# Editing a minibinder against thiamine-phosphate synthase

The starting design was a 68-residue helical minibinder that lay with its first and third helices against thiamine-phosphate synthase from Aquificota. All structures and binding effects described here were inferred by computation, not observed in experiments.

Target sequence: MFLKRFYAITDRKQFSKPFEEQIKYILDKGIRMFQLREKDLPSDELYSLAEKMADLLYGYDAIFIINDRVDIALLVGANGVHLPEKSVPISSVKHKFPDLIVGKSCHSVEGAIAAEKEGADYITFSPIFSSPGKGKPVGIEALKEVVSKVKIPVYALGGIKEENIEEVLQTGAYGIAGIRLFLK

Starting binder sequence: MTALEALFILMNKFDDGESFEEAFETLERSDASVLEQVRDELEAFSESFELSPEQKERMRKILERALR

The two are predicted to dock like this:
Amino acid sequence: MFLKRFYAITDRKQFSKPFEEQIKYILDKGIRMFQLREKDLPSDELYSLAEKMADLLYGYDAIFIINDRVDIALLVGANGVHLPEKSVPISSVKHKFPDLIVGKSCHSVEGAIAAEKEGADYITFSPIFSSPGKGKPVGIEALKEVVSKVKIPVYALGGIKEENIEEVLQTGAYGIAGIRLFLK
Amino acid sequence: MTALEALFILMNKFDDGESFEEAFETLERSDASVLEQVRDELEAFSESFELSPEQKERMRKILERALR
Repeated sequence: MFLKRFYAITDRKQFSKPFEEQIKYILDKGIRMFQLREKDLPSDELYSLAEKMADLLYGYDAIFIINDRVDIALLVGANGVHLPEKSVPISSVKHKFPDLIVGKSCHSVEGAIAAEKEGADYITFSPIFSSPGKGKPVGIEALKEVVSKVKIPVYALGGIKEENIEEVLQTGAYGIAGIRLFLK
Repeated sequence: MTALEALFILMNKFDDGESFEEAFETLERSDASVLEQVRDELEAFSESFELSPEQKERMRKILERALR
């Protein structure tokens, strides 16, 4: 299964549309890789939403990733898990569940190299540009360095918009991830 | 404009006329080997219900060149 170039990340409360409509809108754009990331939800609600999302994605040949919750990813039959910087070890997840796709949030060149060495299937590298409520951006030069030094897919994330996406893609990044990027 | 950038413009409906048409033309001029790298994205986008019949036909021709 090849990872897709455009990687939609959910944050349902940023948008007025019902969650199902958000996912259907993104699917119609041709996006086929999703991370369910709803950090405010308790386990029972996150599980129910993850099941609904799995049903919505069924038949689209989509890659379904759960943020952080390896247990929920396994219970709903998601394709993978995306681990935040402070999470369970990549190697532990890969050892126990070798068929599970494991992504990792990286915020430095050194972190990206370490994630690859530990067996991540892909990384996100963020934030590329300034975003509200985020720390200092890592920038385009750091993204270029990561792309040159790791062989696994690198998804650029953070502050990416219509006016700066060409610059991002010219680094050779494998793809683009975003929350608002794929919703109006 | 790269093929990936062109596809991003089309998918997000950055419809100011020139950019949208330029993106279509970029895909139409791209080598098959380049298009194959984004074949899945091309195939998924070609099925969008918001494409006009003319745009769907243009996408169909692009996708044919991306296939082996």

On binder helix 1, L4, L7, F8 and M11 gathered around the target's strand residue F6, while E5 lay near target E166 and N12 hydrogen-bonded to target K29. Helix 3 made more polar contacts: Q37 and E41 hydrogen-bonded with target R5, D40 formed a salt bridge with target K4, and S48 hydrogen-bonded to target D28. Each design was compared with the parent sequence, meaning the best one up to that point.

## Design 1: L4E and F8E

Two hydrophobic residues on binder helix 1 became glutamate. L4 had rested against target R5, F6 and L169, and F8 against target F6, I165, L181 and F182.

The modelled interface deteriorated severely, and both edits were dropped. No reliable bound arrangement emerged. Burying two charges against nonpolar side chains was probably too costly, though this design could not apportion the damage.

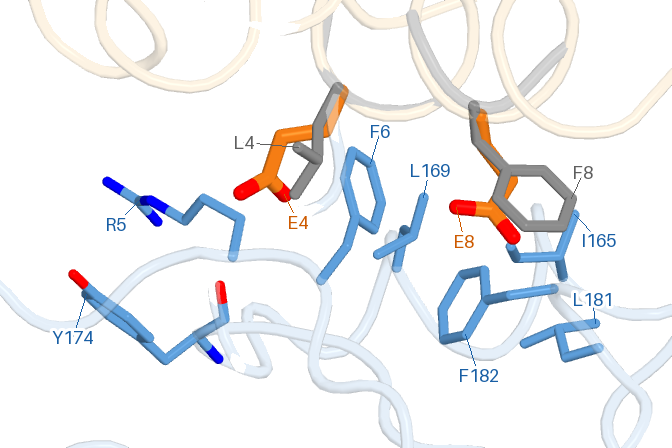
L4E and F8E overlaid on the parent pose near target F6, L169 and F182, with old side chains in gray, new ones in orange and target residues in blue. Only one of the repeated predictions is pictured each time, with dashes for its possible hydrogen bonds; the text goes by what most predictions agree on, which may be fewer bonds.

## Design 2: L4Q

Binder L4, in contact with target R5, F6 and L169, was changed to the polar but uncharged glutamine.

This design was expected to be a weaker binder, so leucine stayed. Glutamine still met target R5 and L169 and added a hydrogen bond to the backbone of target Y174, but lost target F6. The new bond apparently did not repay the loss of hydrophobic contact with that ring.

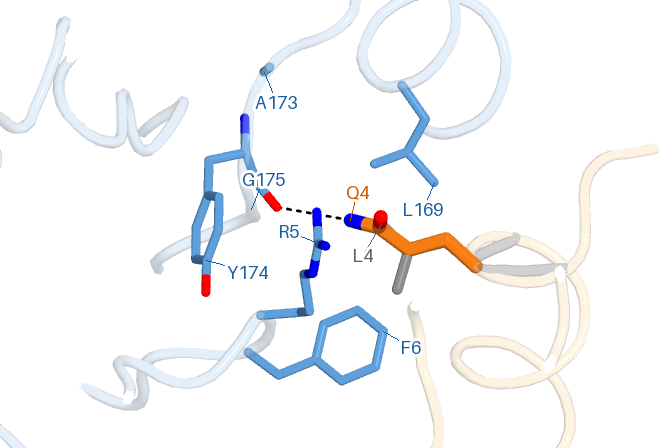
L4Q among target R5, F6, L169 and Y174.

## Design 3: E5S and K13E

Binder E5, which lay against the similarly charged target E166, became serine. Binder K13, a loop residue with no lasting target contact, became glutamate.

The modelled interface improved, and both edits entered the parent sequence. S5 hydrogen-bonded to target E166, whereas E13 only grazed target K184. Binder T2 also gained hydrogen bonds to target E166, and binder F8 reached target I176. Replacing a repelling charge with a hydroxyl donor seemed the likeliest explanation, but neither edit was tested alone.

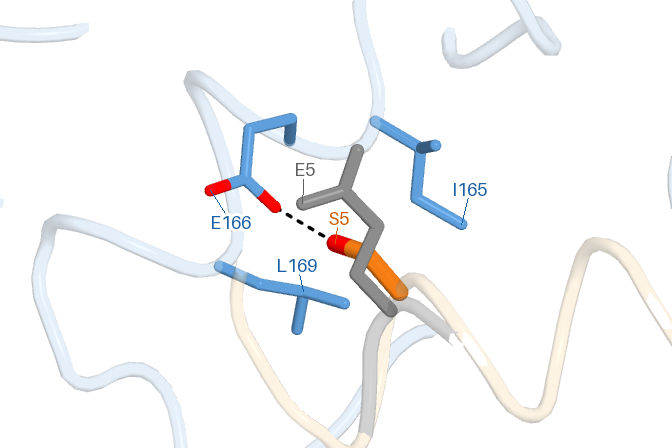
E5S beside target I165, E166 and L169.

## Design 4: M11A

M11 on binder helix 1, which leaned on target F6, was shortened to alanine.

The result was expected to be a much weaker binder and was set aside. It could not be placed on the target with confidence. Methionine's long, flexible side chain probably filled space beside target F6 that a methyl group left empty.

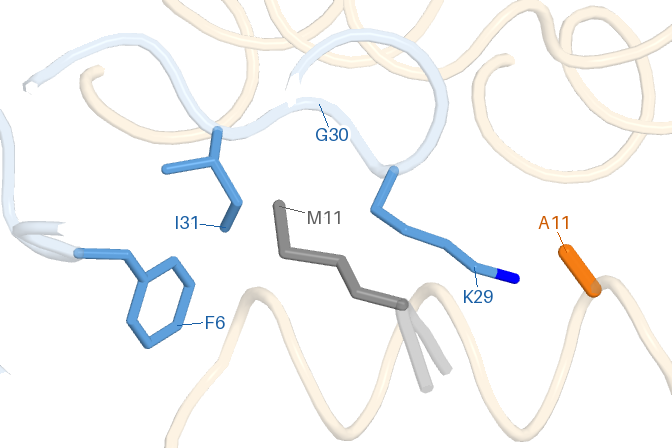
M11A overlaid on the parent pose, with target F6, K29, G30 and I31.

## Design 5: Q37E

Q37 on binder helix 3, joined to target R5 by a backbone hydrogen bond, became glutamate.

The modelled interface was essentially unchanged, and the parent sequence kept glutamine. E37 made the same bond, as might be expected of a main-chain contact. Its added charge formed no salt bridge with the arginine.

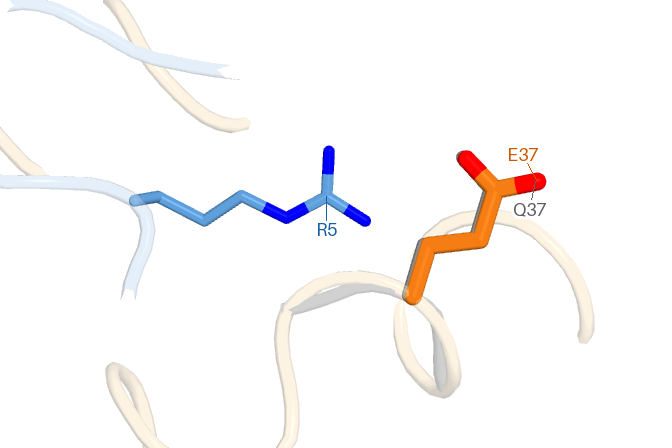
Q37E next to target R5.

## Design 6: F8E

Glutamate replaced binder F8, this time as the only edit. The ring had touched target F6, E162, I165, I176, L181 and F182.

The modelled interface deteriorated sharply, and phenylalanine was retained. No dependable pose was found. A carboxylate would have had to shed water to enter this mostly hydrophobic pocket, with acidic target E162 nearby, which likely explained why this edit sufficed to disrupt the model.

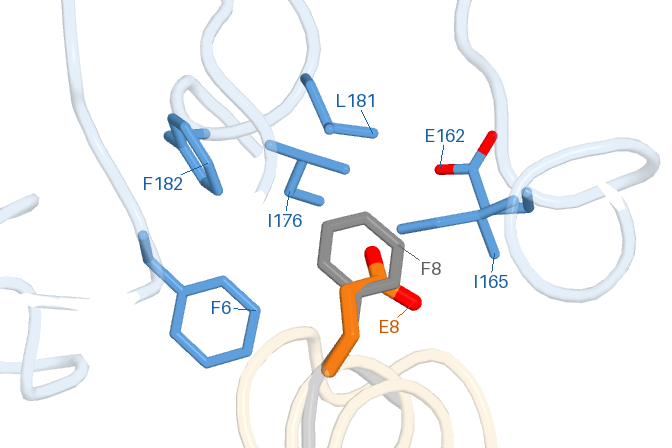
F8E surrounded by target F6, I165, I176, L181 and F182.

## Design 7: M1K and L7W

The binder's first residue, M1, which only brushed target E166, became lysine. L7 on helix 1, lying against target F6, became tryptophan.

A far weaker binder was expected, and neither edit was kept. K1 settled against target E166 and W7 still met target F6, but neighbouring contacts shifted. Binder F8 lost target I176, binder E41 lost target F6, and binder M11 gained target I31 and F182. The bulky indole may have crowded the cluster, although a contribution from M1K could not be excluded.

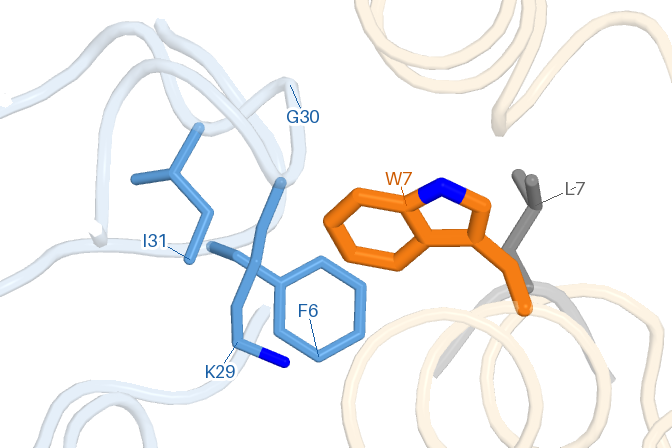
L7W near target F6, K29, G30 and I31.

## Design 8: E28A and E41D

E28 on binder helix 2, which had no persistent target contact, became alanine, and E41 on helix 3 became aspartate. E41 had hydrogen-bonded to the backbone of target R5 and lain against target R5 and F6.

The modelled interface deteriorated greatly, leaving the parent sequence as it was. The binder found no convincing position. Aspartate, one methylene shorter, may have fallen short of the target backbone, though E28A could also have affected the binder's own fold.

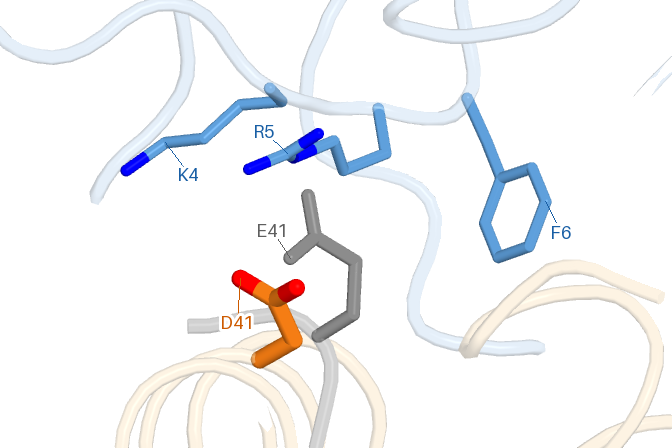
E41D overlaid on the parent pose, with target K4, R5 and F6.

## Design 9: L7F

Binder L7, whose contact was target F6, was changed to phenylalanine.

This edit was expected to give a weaker binder and was not carried forward. F7 kept that contact, while binder M11 gained target I31 and F182 and binder E13 came against target E162. The same change at M11 had accompanied tryptophan, suggesting that an aromatic ring at position 7 rearranged a cluster that leucine fitted better.

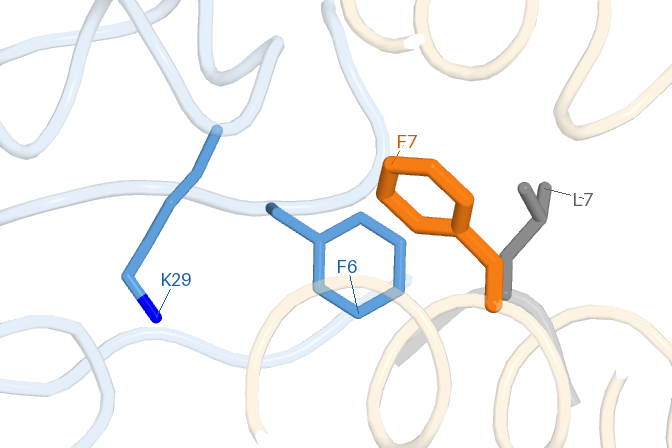
L7F beside target F6 and K29.

## Design 10: N12Y

N12, at the end of binder helix 1, became tyrosine. In the parent sequence at this stage, it made a backbone hydrogen bond to target K184.

The design was expected to be a stronger binder and became the parent sequence. Y12 lay against target K29, F182 and K184 and hydrogen-bonded to the backbone of target F182. Elsewhere, binder T2 gained target L169 and binder F8 lost target I176. Tyrosine probably suited this site because its ring could cover phenylalanine and the nonpolar stems of lysines while still offering a polar group.

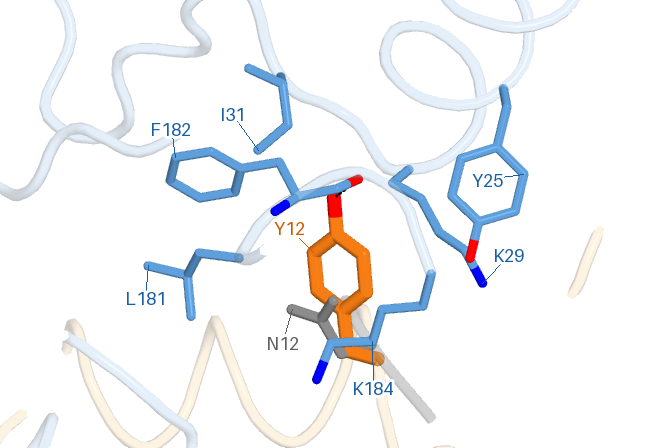
N12Y among target Y25, K29, F182 and K184.

## Design 11: D40E

D40 on binder helix 3 was lengthened to glutamate. It had formed a salt bridge with target K4 while sitting near the negatively charged target D61.

The modelled interface deteriorated, so aspartate remained. E40 preserved the salt bridge and was no longer close to target D61, so the contacts did not explain the decline.

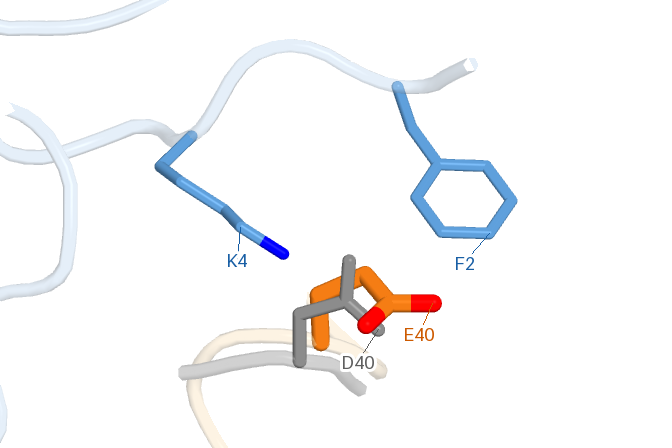
D40E near target F2 and K4.

## Design 12: T2F

Phenylalanine replaced T2 in the binder's N-terminal loop. Threonine had hydrogen-bonded to target E166 through both backbone and side chain, and had touched target L169 and Q170.

A weaker binder was expected, and the edit was discarded. The ring rested on target E166 and Q170 without those hydrogen bonds, and binder S5 lost its own bond to target E166. Added bulk seemed a poor substitute for this small polar network.

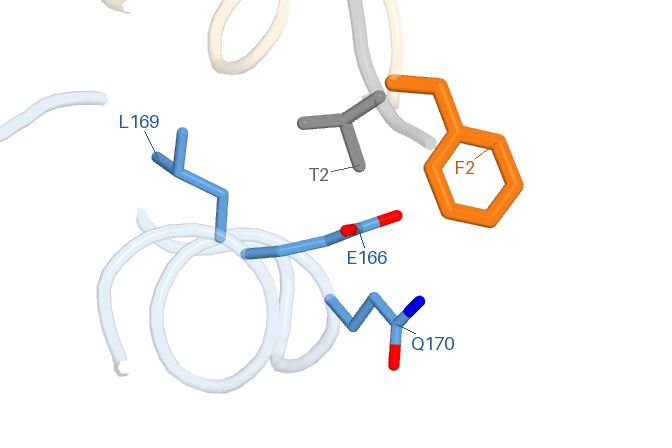
T2F alongside target E166, L169 and Q170.

## Design 13: Y12I and D40W

Binder Y12, which contacted target K29, F182 and K184 and bonded to the F182 backbone, became isoleucine. Binder D40, the salt-bridge partner of target K4, became tryptophan.

With this pair the modelled interface deteriorated, and the parent sequence stood. I12 touched target I31 and F182, and W40 lay on target F2 and K4. Binder E13 gained a salt bridge with target K184, but binder F8 lost target F182. Each edit traded a polar bond for nonpolar contact, and either could have been responsible.

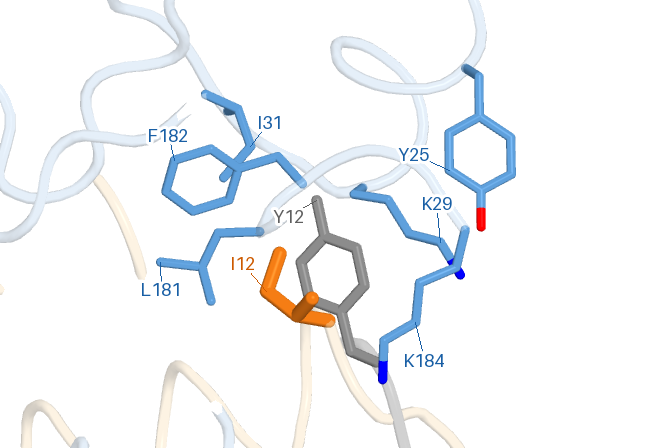
Y12I among target K29, I31, F182 and K184.

## Design 14: M11E

Binder M11 became glutamate. It had been in contact with target F6, with a backbone hydrogen bond to target K29.

This design was expected to be a much weaker binder, and methionine stayed. No bound pose could be trusted. Glutamate offered similar length and alanine had offered nonpolar character, so the position appeared to need both properties together.

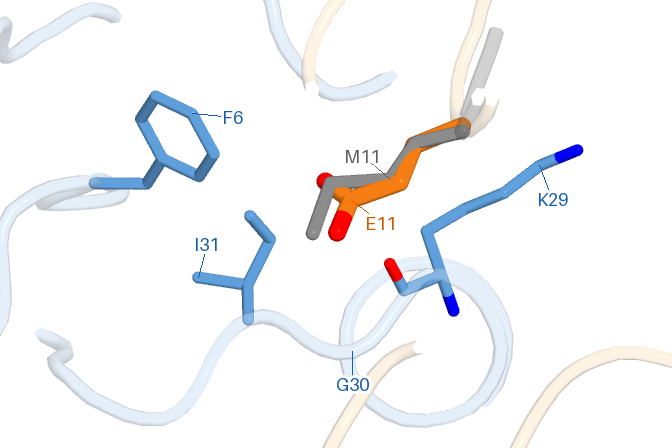
M11E overlaid on the parent pose, with target F6, K29, G30 and I31.

## Design 15: T2V and Q37F

Binder T2, bonded to target E166 and touching target L169 and Q170, became valine. Binder Q37, with its backbone bond to target R5, became phenylalanine.

The modelled interface deteriorated steeply, and both edits were dropped. V2 made only glancing contact with target E166, while F37 kept the backbone bond and leaned on target R5. Valine resembles threonine in shape but lacks its hydroxyl, so lost hydrogen bonding was a plausible cause, though Q37F may have shared the blame.

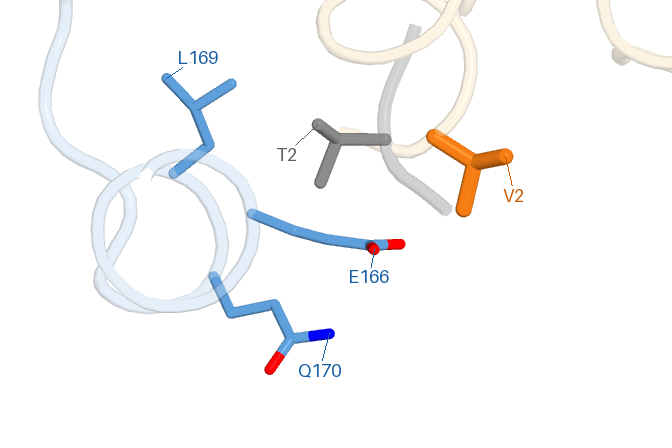
T2V alongside target E166, L169 and Q170.

## Design 16: L4I

Binder L4, nestled against target R5, F6 and L169, was exchanged for its isomer isoleucine.

The exchange was expected to yield a weaker binder and was not adopted. I4 touched the same residues, while binder T2 lost target Q170 and binder M11 gained target I31. Branching closer to the backbone may have nudged the helix. Taken with L4Q, this suggested that both shape and hydrophobicity mattered here.

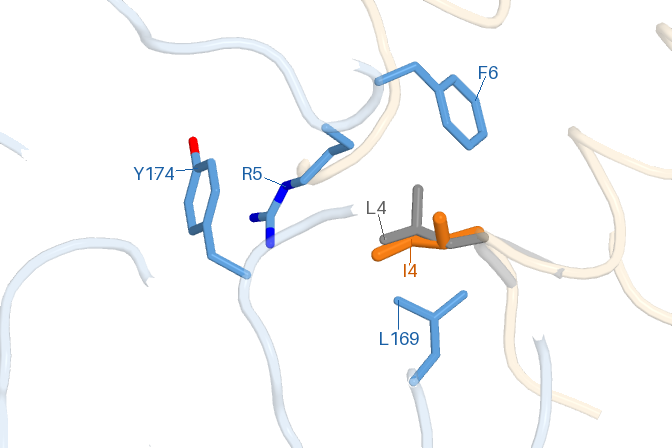
L4I among target R5, F6, L169 and Y174.

## Design 17: S48A

S48, at the end of binder helix 3, became alanine. Although hydrogen-bonded to target D28 in the starting design, it now only skimmed that residue.

The modelled interface improved, and the edit was kept. A48 made light contact with target L27, D28, K29, G30 and R32, while binder M11 lost its backbone bond to target K29. These faint contacts offered little explanation. Alanine may have helped by favoring the helix and removing a hydroxyl that had no partner on the target.

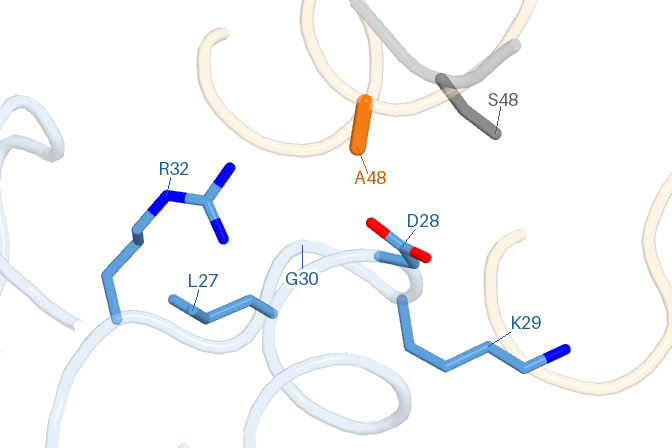
S48A near target L27, D28, K29, G30 and R32.

## The design carrying E5S, N12Y, K13E and S48A

Design 17 was the best overall. It was expected to be a much stronger binder than the starting design, and its interface was predicted with confidence.

Final binder sequence: MTALSALFILMYEFDDGESFEEAFETLERSDASVLEQVRDELEAFSEAFELSPEQKERMRKILERALR

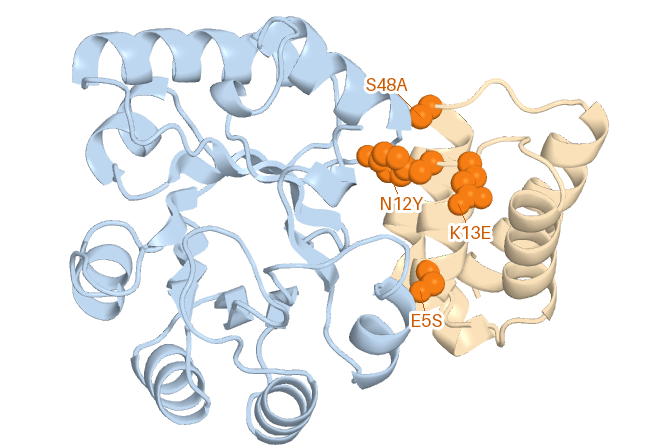
The final complex, with the target in pale blue, the binder in pale orange and the side chains from E5S, N12Y, K13E and S48A as orange spheres.

## What this target wanted from a binder

The predictions favored a closely fitted hydrophobic cluster around target F6, built from binder L4, L7, F8 and M11. They preferred leucine at positions 4 and 7, phenylalanine over an acid at 8, and a long nonpolar side chain at 11. They argued against glutamate in this cluster, glutamine or isoleucine at 4, aromatic rings at 7 and truncation at 11.

Around that core, the models favored small hydroxyl-bearing residues at binder positions 2 and 5 facing target E166, although S5 was only tested together with E13. Tyrosine at binder position 12 supplied both packing and a hydrogen bond at target F182. On binder helix 3, the preferred arrangement had D40 paired with target K4, E41 reaching the backbone of target R5, and alanine at 48, with the case for E41 resting on a double edit. Even conservative swaps such as L4I and D40E were predicted to weaken binding, so the models favored matching side-chain length and branching as well as chemistry.